# Side-chain swaps in a minibinder against a YdhG-like protein

The target was a YdhG-like domain-containing protein from Actinomycetes, possibly just one domain of it, and the binder was a 65-residue minibinder. All structures and binding effects here were computed and would need confirming by experiment.

Target sequence: MVRDGYPAGSVDEYLDAVPPEQGAALRLVRDRLLEVVPDAEQVISYQVPTLRYRGTGLVALSVATTHCSLHLMSPPLATALAGVLGEGKLSGATLQFDAGAPLSVETVRLIAERRMAEVDARLG

Starting design: HLSFKEKARIFYNEEGRDYLPEEDLEFFLENVDDSDEIMEEDNKIDLALYLGEGIREEFDEFMRQ

The predicted pose of the binder on its target:
Amino acid sequence: MVRDGYPAGSVDEYLDAVPPEQGAALRLVRDRLLEVVPDAEQVISYQVPTLRYRGTGLVALSVATTHCSLHLMSPPLATALAGVLGEGKLSGATLQFDAGAPLSVETVRLIAERRMAEVDARLG
Amino acid sequence: HLSFKEKARIFYNEEGRDYLPEEDLEFFLENVDDSDEIMEEDNKIDLALYLGEGIREEFDEFMRQ
């Protein structure tokens, strides 16, 4: 059970515990997210790095067996962005990317801003 | 034998009803790509994050069956 991920107490611990190339790529994407949402809280939720905006889960990051993952935490947004993004692979509510091709700041900004707008609309 | 969607629906009916409305589960599942087994890692995380923190161990256990 505990081995179904990387048991970490913080985002930085998680990023240090995963395979180095994947950790570096995820750290870059996390830093790009913080450029867009500088006040985001960084927590571990379901054993993965999760950013919260206004107390609400905004996006999450994880290592998978063959790739890195950015979880949009919004199936409607994932559907709306299908065919729009120029990088990564969308499936379900996840944007997959290779550690050798970290998501660009442009893609990260689009996703983060759209998620912030969804959270703002929900919270008012 | 069972697909991710089949397992998710069974788990929802047995354990998950207290965490979200059925309509939200079905909307999530409509966007899942069941045809790629590599995606199961991400699909589990997506659903677990959608269901919330209080259910993760039970969900992981069930999805392993």

The binder's third helix lay across the target's strands, with I45 and L49 packing around target V48 and H71, and D42 and D46 hydrogen-bonding to nearby polar groups. Helix 2 covered target P75 and P76, while helix 4 met target Y46. Each variant was built on the best design so far, the incumbent, and compared with it.

1. F27→Y added a hydroxyl to a helix 2 ring that rested on target P75 and P76. With this swap, the binder was predicted to bind much as before. Tyrosine touched the same prolines, suggesting that the hydroxyl had little to offer. F27 stayed.

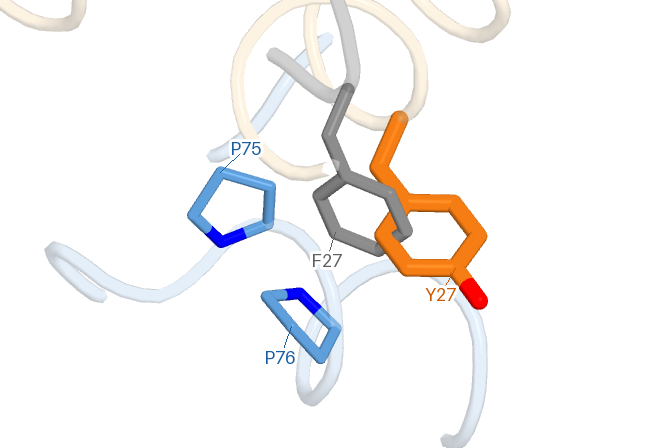
F27→Y beside target P75 and P76, with the old side chain gray, the new one orange and target residues blue. These views use one predicted model apiece and draw its polar contacts as dashes; some don't hold up in repeat predictions, and the text doesn't count them.

2. F28→L replaced the neighboring ring, which lay against target P75. Our calculations indicated that the swap was roughly neutral toward complex formation. Leucine still reached P75, but the binder shifted, gaining packing elsewhere while its N31 lost hydrogen bonds to target T79 and G92. These changes may have offset each other, and F28 stayed.

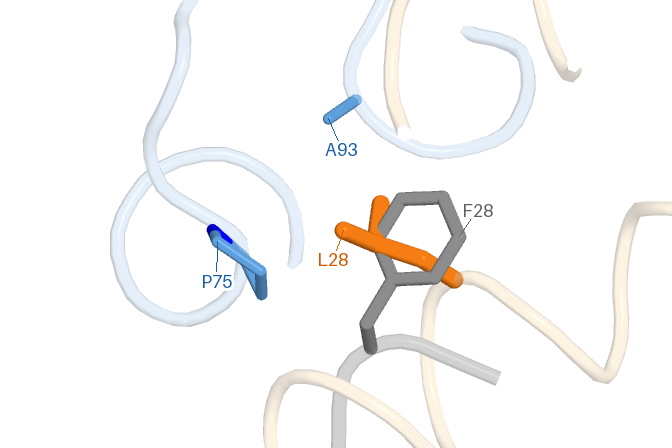
F28→L with target P75 and A93.

3. N43→Y enlarged a helix 3 residue that had no lasting contact with the target. This variant was predicted to be a far stronger binder than the incumbent. Tyrosine hydrogen-bonded to target S91 and lay against S91 and G92, while binder F28 gained contact with target G92 and A93. The ring probably spanned a gap that asparagine could not. The variant became the incumbent.

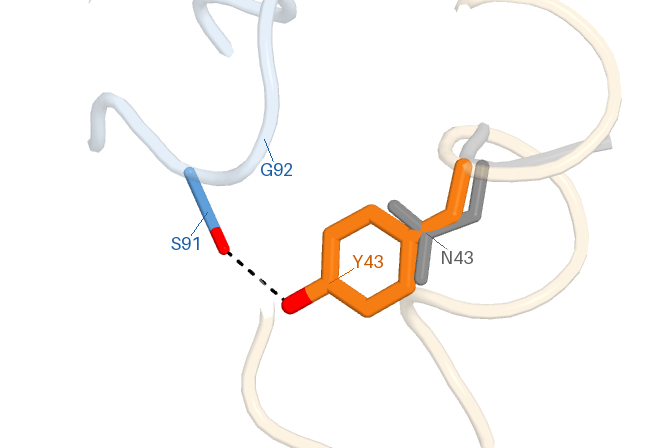
N43→Y with target S91 and G92.

4. Y50→M exchanged a helix 3 ring that touched target M73 and P75. Per the model, the swap boosted affinity. Methionine had the same partners, so the contacts alone did not explain the gain, though a flexible, nonpolar chain may have fitted the patch more comfortably. M50 was carried forward.

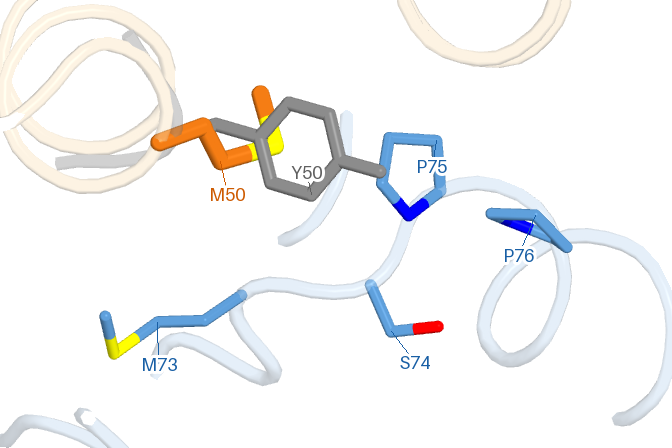
Y50→M with target M73, S74, P75 and P76.

5. F27→L trimmed a side chain that now reached target P75, P76 and T79. What the swap did, in the prediction, was leave binding about as it was. Leucine gave up T79 but kept both prolines, which apparently did not need an aromatic partner. The incumbent stood.

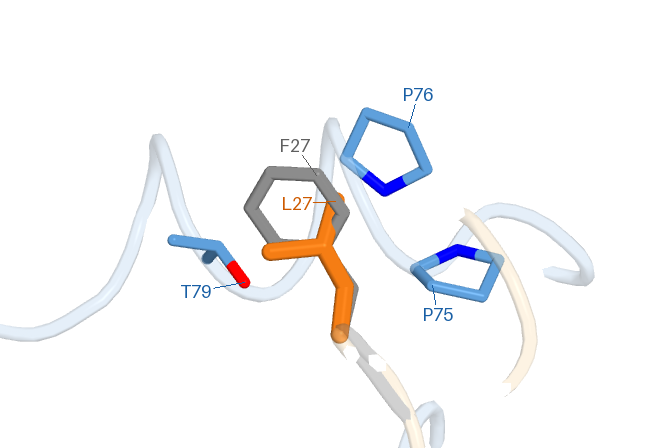
F27→L with target P75, P76 and T79.

6. D24→Y put a ring in place of a small helix 2 acid that touched target P76. Predicted affinity turned out lower. Tyrosine reached both P75 and P76, so the added contact brought no benefit, and its bulk may have been awkward in these surroundings. D24 stayed.

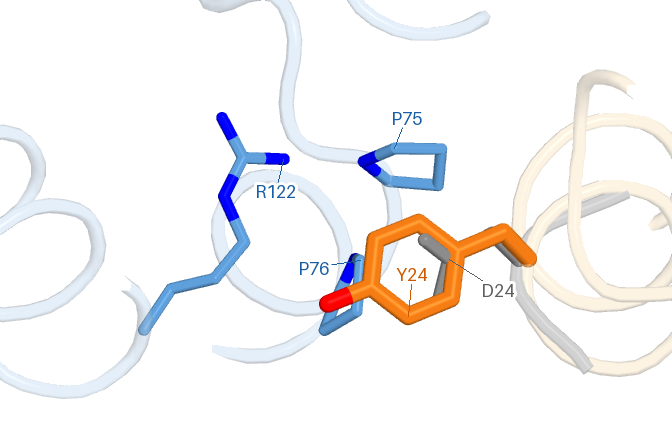
D24→Y with target P75, P76 and R122.

7. D24→Q replaced the same acid, beside target P76, with a neutral amide. With glutamine, the binder was expected to bind about as avidly as before. The P76 contact persisted, suggesting that the negative charge was dispensable. The swap was not kept.

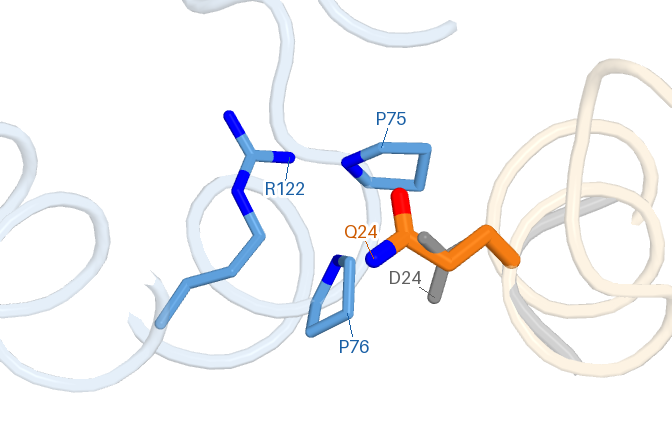
D24→Q with target P75, P76 and R122.

8. E41→M removed a helix 3 acid that formed a salt bridge with target R3. Our calculations indicated that this strongly disfavored complex formation. Methionine touched target V2 instead, and binder N31 and R56 each lost a hydrogen bond, although binder E53 gained one. Nonpolar contact was probably a poor substitute for charge pairing. E41 stayed.

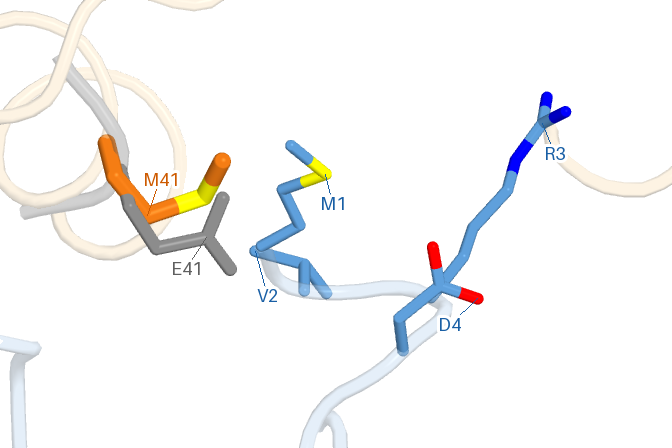
E41→M with target M1, V2, R3 and D4.

9. L49→H introduced a polar ring where helix 3 met target S45 and M73. The variant was modelled as a weaker binder than the incumbent. Histidine kept those partners, added target Y46 and T50, and hydrogen-bonded to the S45 backbone. Shielding a polar group from water may have cost more than that bond returned. L49 stayed.

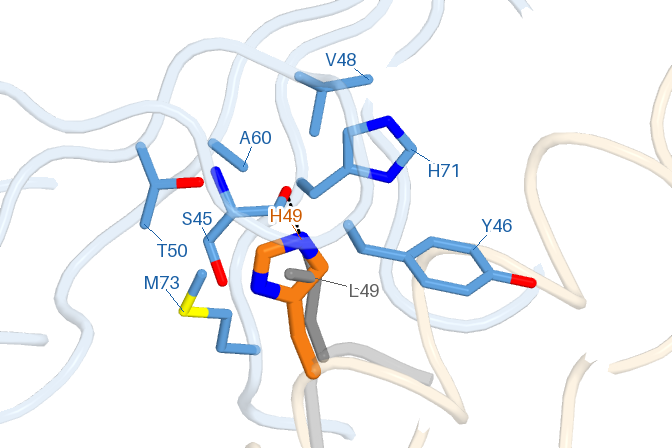
L49→H with target S45, Y46, V48, T50, A60, H71 and M73.

10. F27→L/R56→Q altered helices 2 and 4. F27 had touched target P75, P76 and T79, while R56 had hydrogen-bonded to target S45 and leaned on Y46. Per the model, the pair raised affinity. Leucine kept the prolines and glutamine kept both of arginine's interactions, leaving no evident cause in the contacts. Since F27→L alone had been neutral, the gain probably came from R56→Q or from the combination. Both swaps entered the incumbent.

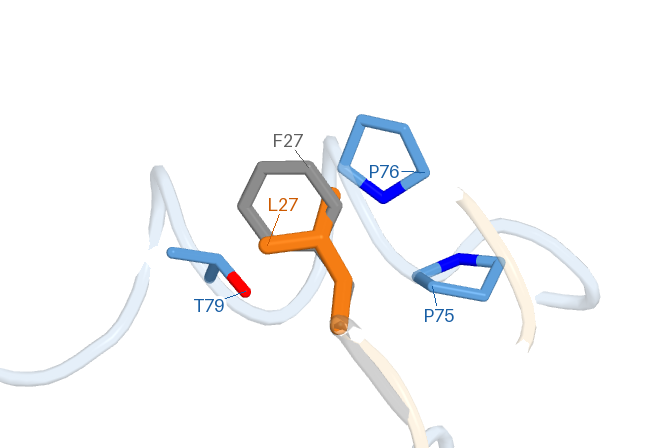
F27→L with target P75, P76 and T79.

11. E53→S shortened a binder loop residue that formed a salt bridge with target R52. What this did, basically, was leave computed binding where it was. Serine made no stable contact, so the bridge was probably worth little, as is common when water competes for the charges. E53 stayed.

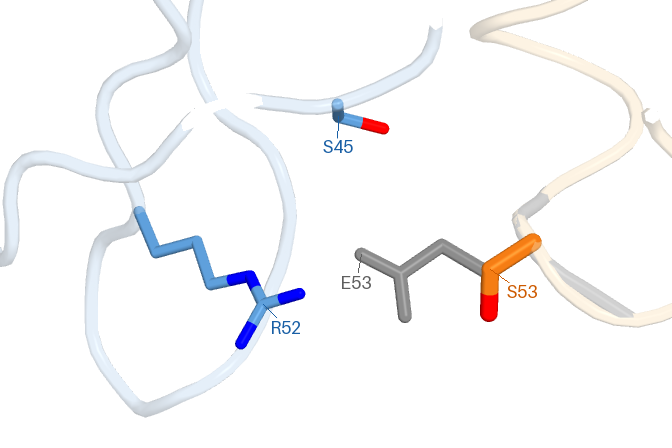
E53→S with target S45 and R52.

12. E41→L/Y43→T changed two helix 3 residues. E41 now only grazed target V2, while Y43 hydrogen-bonded to target S91 and covered S91 and G92. Predicted affinity turned out far lower. Leucine settled against V2, and threonine had no consistent partner. Earlier variants suggested that losing either the acid or the ring could hurt, but their shares could not be separated here. Neither swap was kept.

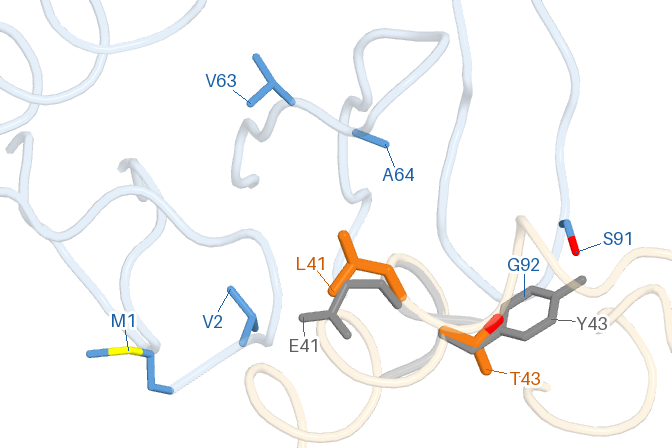
E41→L/Y43→T with target M1, V2, V63, A64, S91 and G92.

13. Q56→M replaced the helix 4 amide that hydrogen-bonded to target S45 and lay on Y46. With methionine, the binder was predicted to hold the target about as well. Packing on Y46 survived, and binder E53 took over hydrogen bonding to S45, perhaps compensating. Q56 stayed.

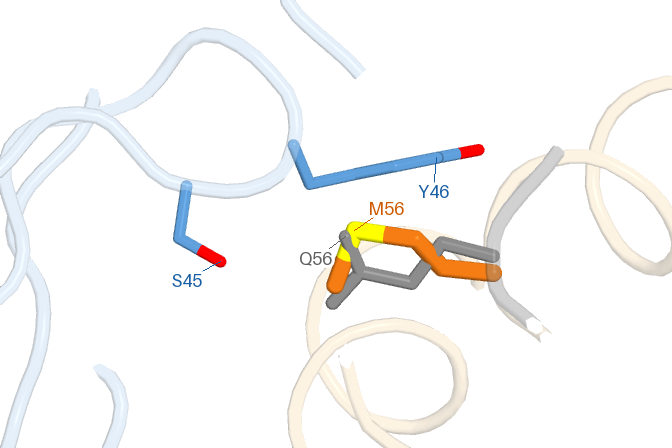
Q56→M with target S45 and Y46.

14. D24→Y was tried on the current incumbent, where the aspartate touched both target P75 and P76. Our calculations indicated an essentially neutral effect on complex formation. Tyrosine touched the same pair. The smaller L27 nearby in the binder may have eased the earlier penalty, though the contacts did not establish this. D24 stayed.

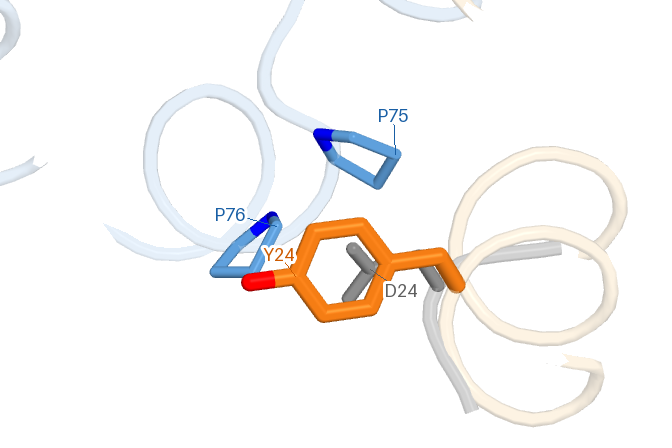
D24→Y with target P75 and P76.

15. N31→H changed a helix 2 residue that hydrogen-bonded to target T79 and sat against G92, sharing a backbone-to-backbone hydrogen bond with it. The variant was predicted to be about as effective a binder as the incumbent. Histidine preserved these interactions and added packing on T79, apparently filling the same role. N31 stayed.

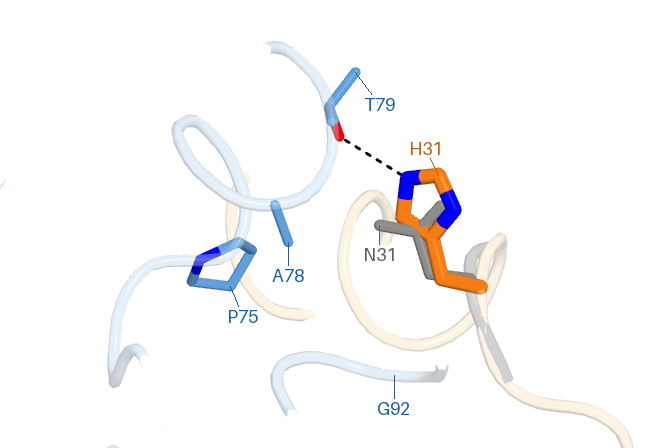
N31→H with target P75, A78, T79 and G92.

16. N31→S/I45→S shrank both that partner of target T79 and G92 and a helix 3 residue nestled against target Y46, V48 and H71. Per the model, the pair sharply lowered affinity. Binder S31 had no firm contact, and binder S45 kept only target Y46. The binder also shifted, losing the salt bridge from its D36 to target K89. Lost hydrogen bonds, lost packing or both could have been responsible. The incumbent stood.

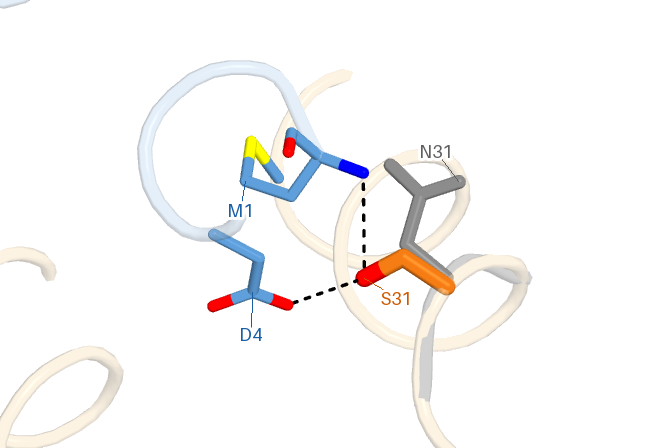
N31→S, with the old binder overlaid on the new pose and target M1 and D4 drawn.

The best design overall carried F27→L/N43→Y/Y50→M/R56→Q. It was predicted to bind far better than the start, and its interface was modelled with confidence.

Final design: HLSFKEKARIFYNEEGRDYLPEEDLELFLENVDDSDEIMEEDYKIDLALMLGEGIQEEFDEFMRQ

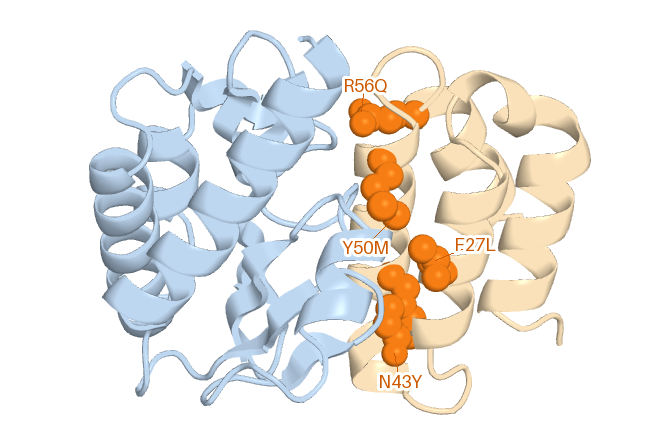
The final complex, with the target pale blue, the binder pale orange and side chains that differ from the start as orange spheres.

Against this target, the predictions favored an interface centered on binder helix 3. The clearest preference was for tyrosine at position 43, reaching target S91 and G92. Methionine at 50 and leucine at 49 suited the patch around target M73, and glutamate was preferred at 41, although its salt bridge did not persist. Binder I45 supplied nonpolar packing but was never changed alone, and the hydrogen-bonding D42 and D46 went untested.

On the flanking helices, binder position 27 accepted leucine or an aromatic ring against the target's prolines, and 31 accepted asparagine or histidine. Glutamine at 56 was favored together with L27, and methionine served about equally. The charges at binder 24 and 53 appeared optional. The predictions argued against methionine at 41, histidine at 49, tyrosine at 24 while F27 and R56 remained, and the pairs E41→L/Y43→T and N31→S/I45→S.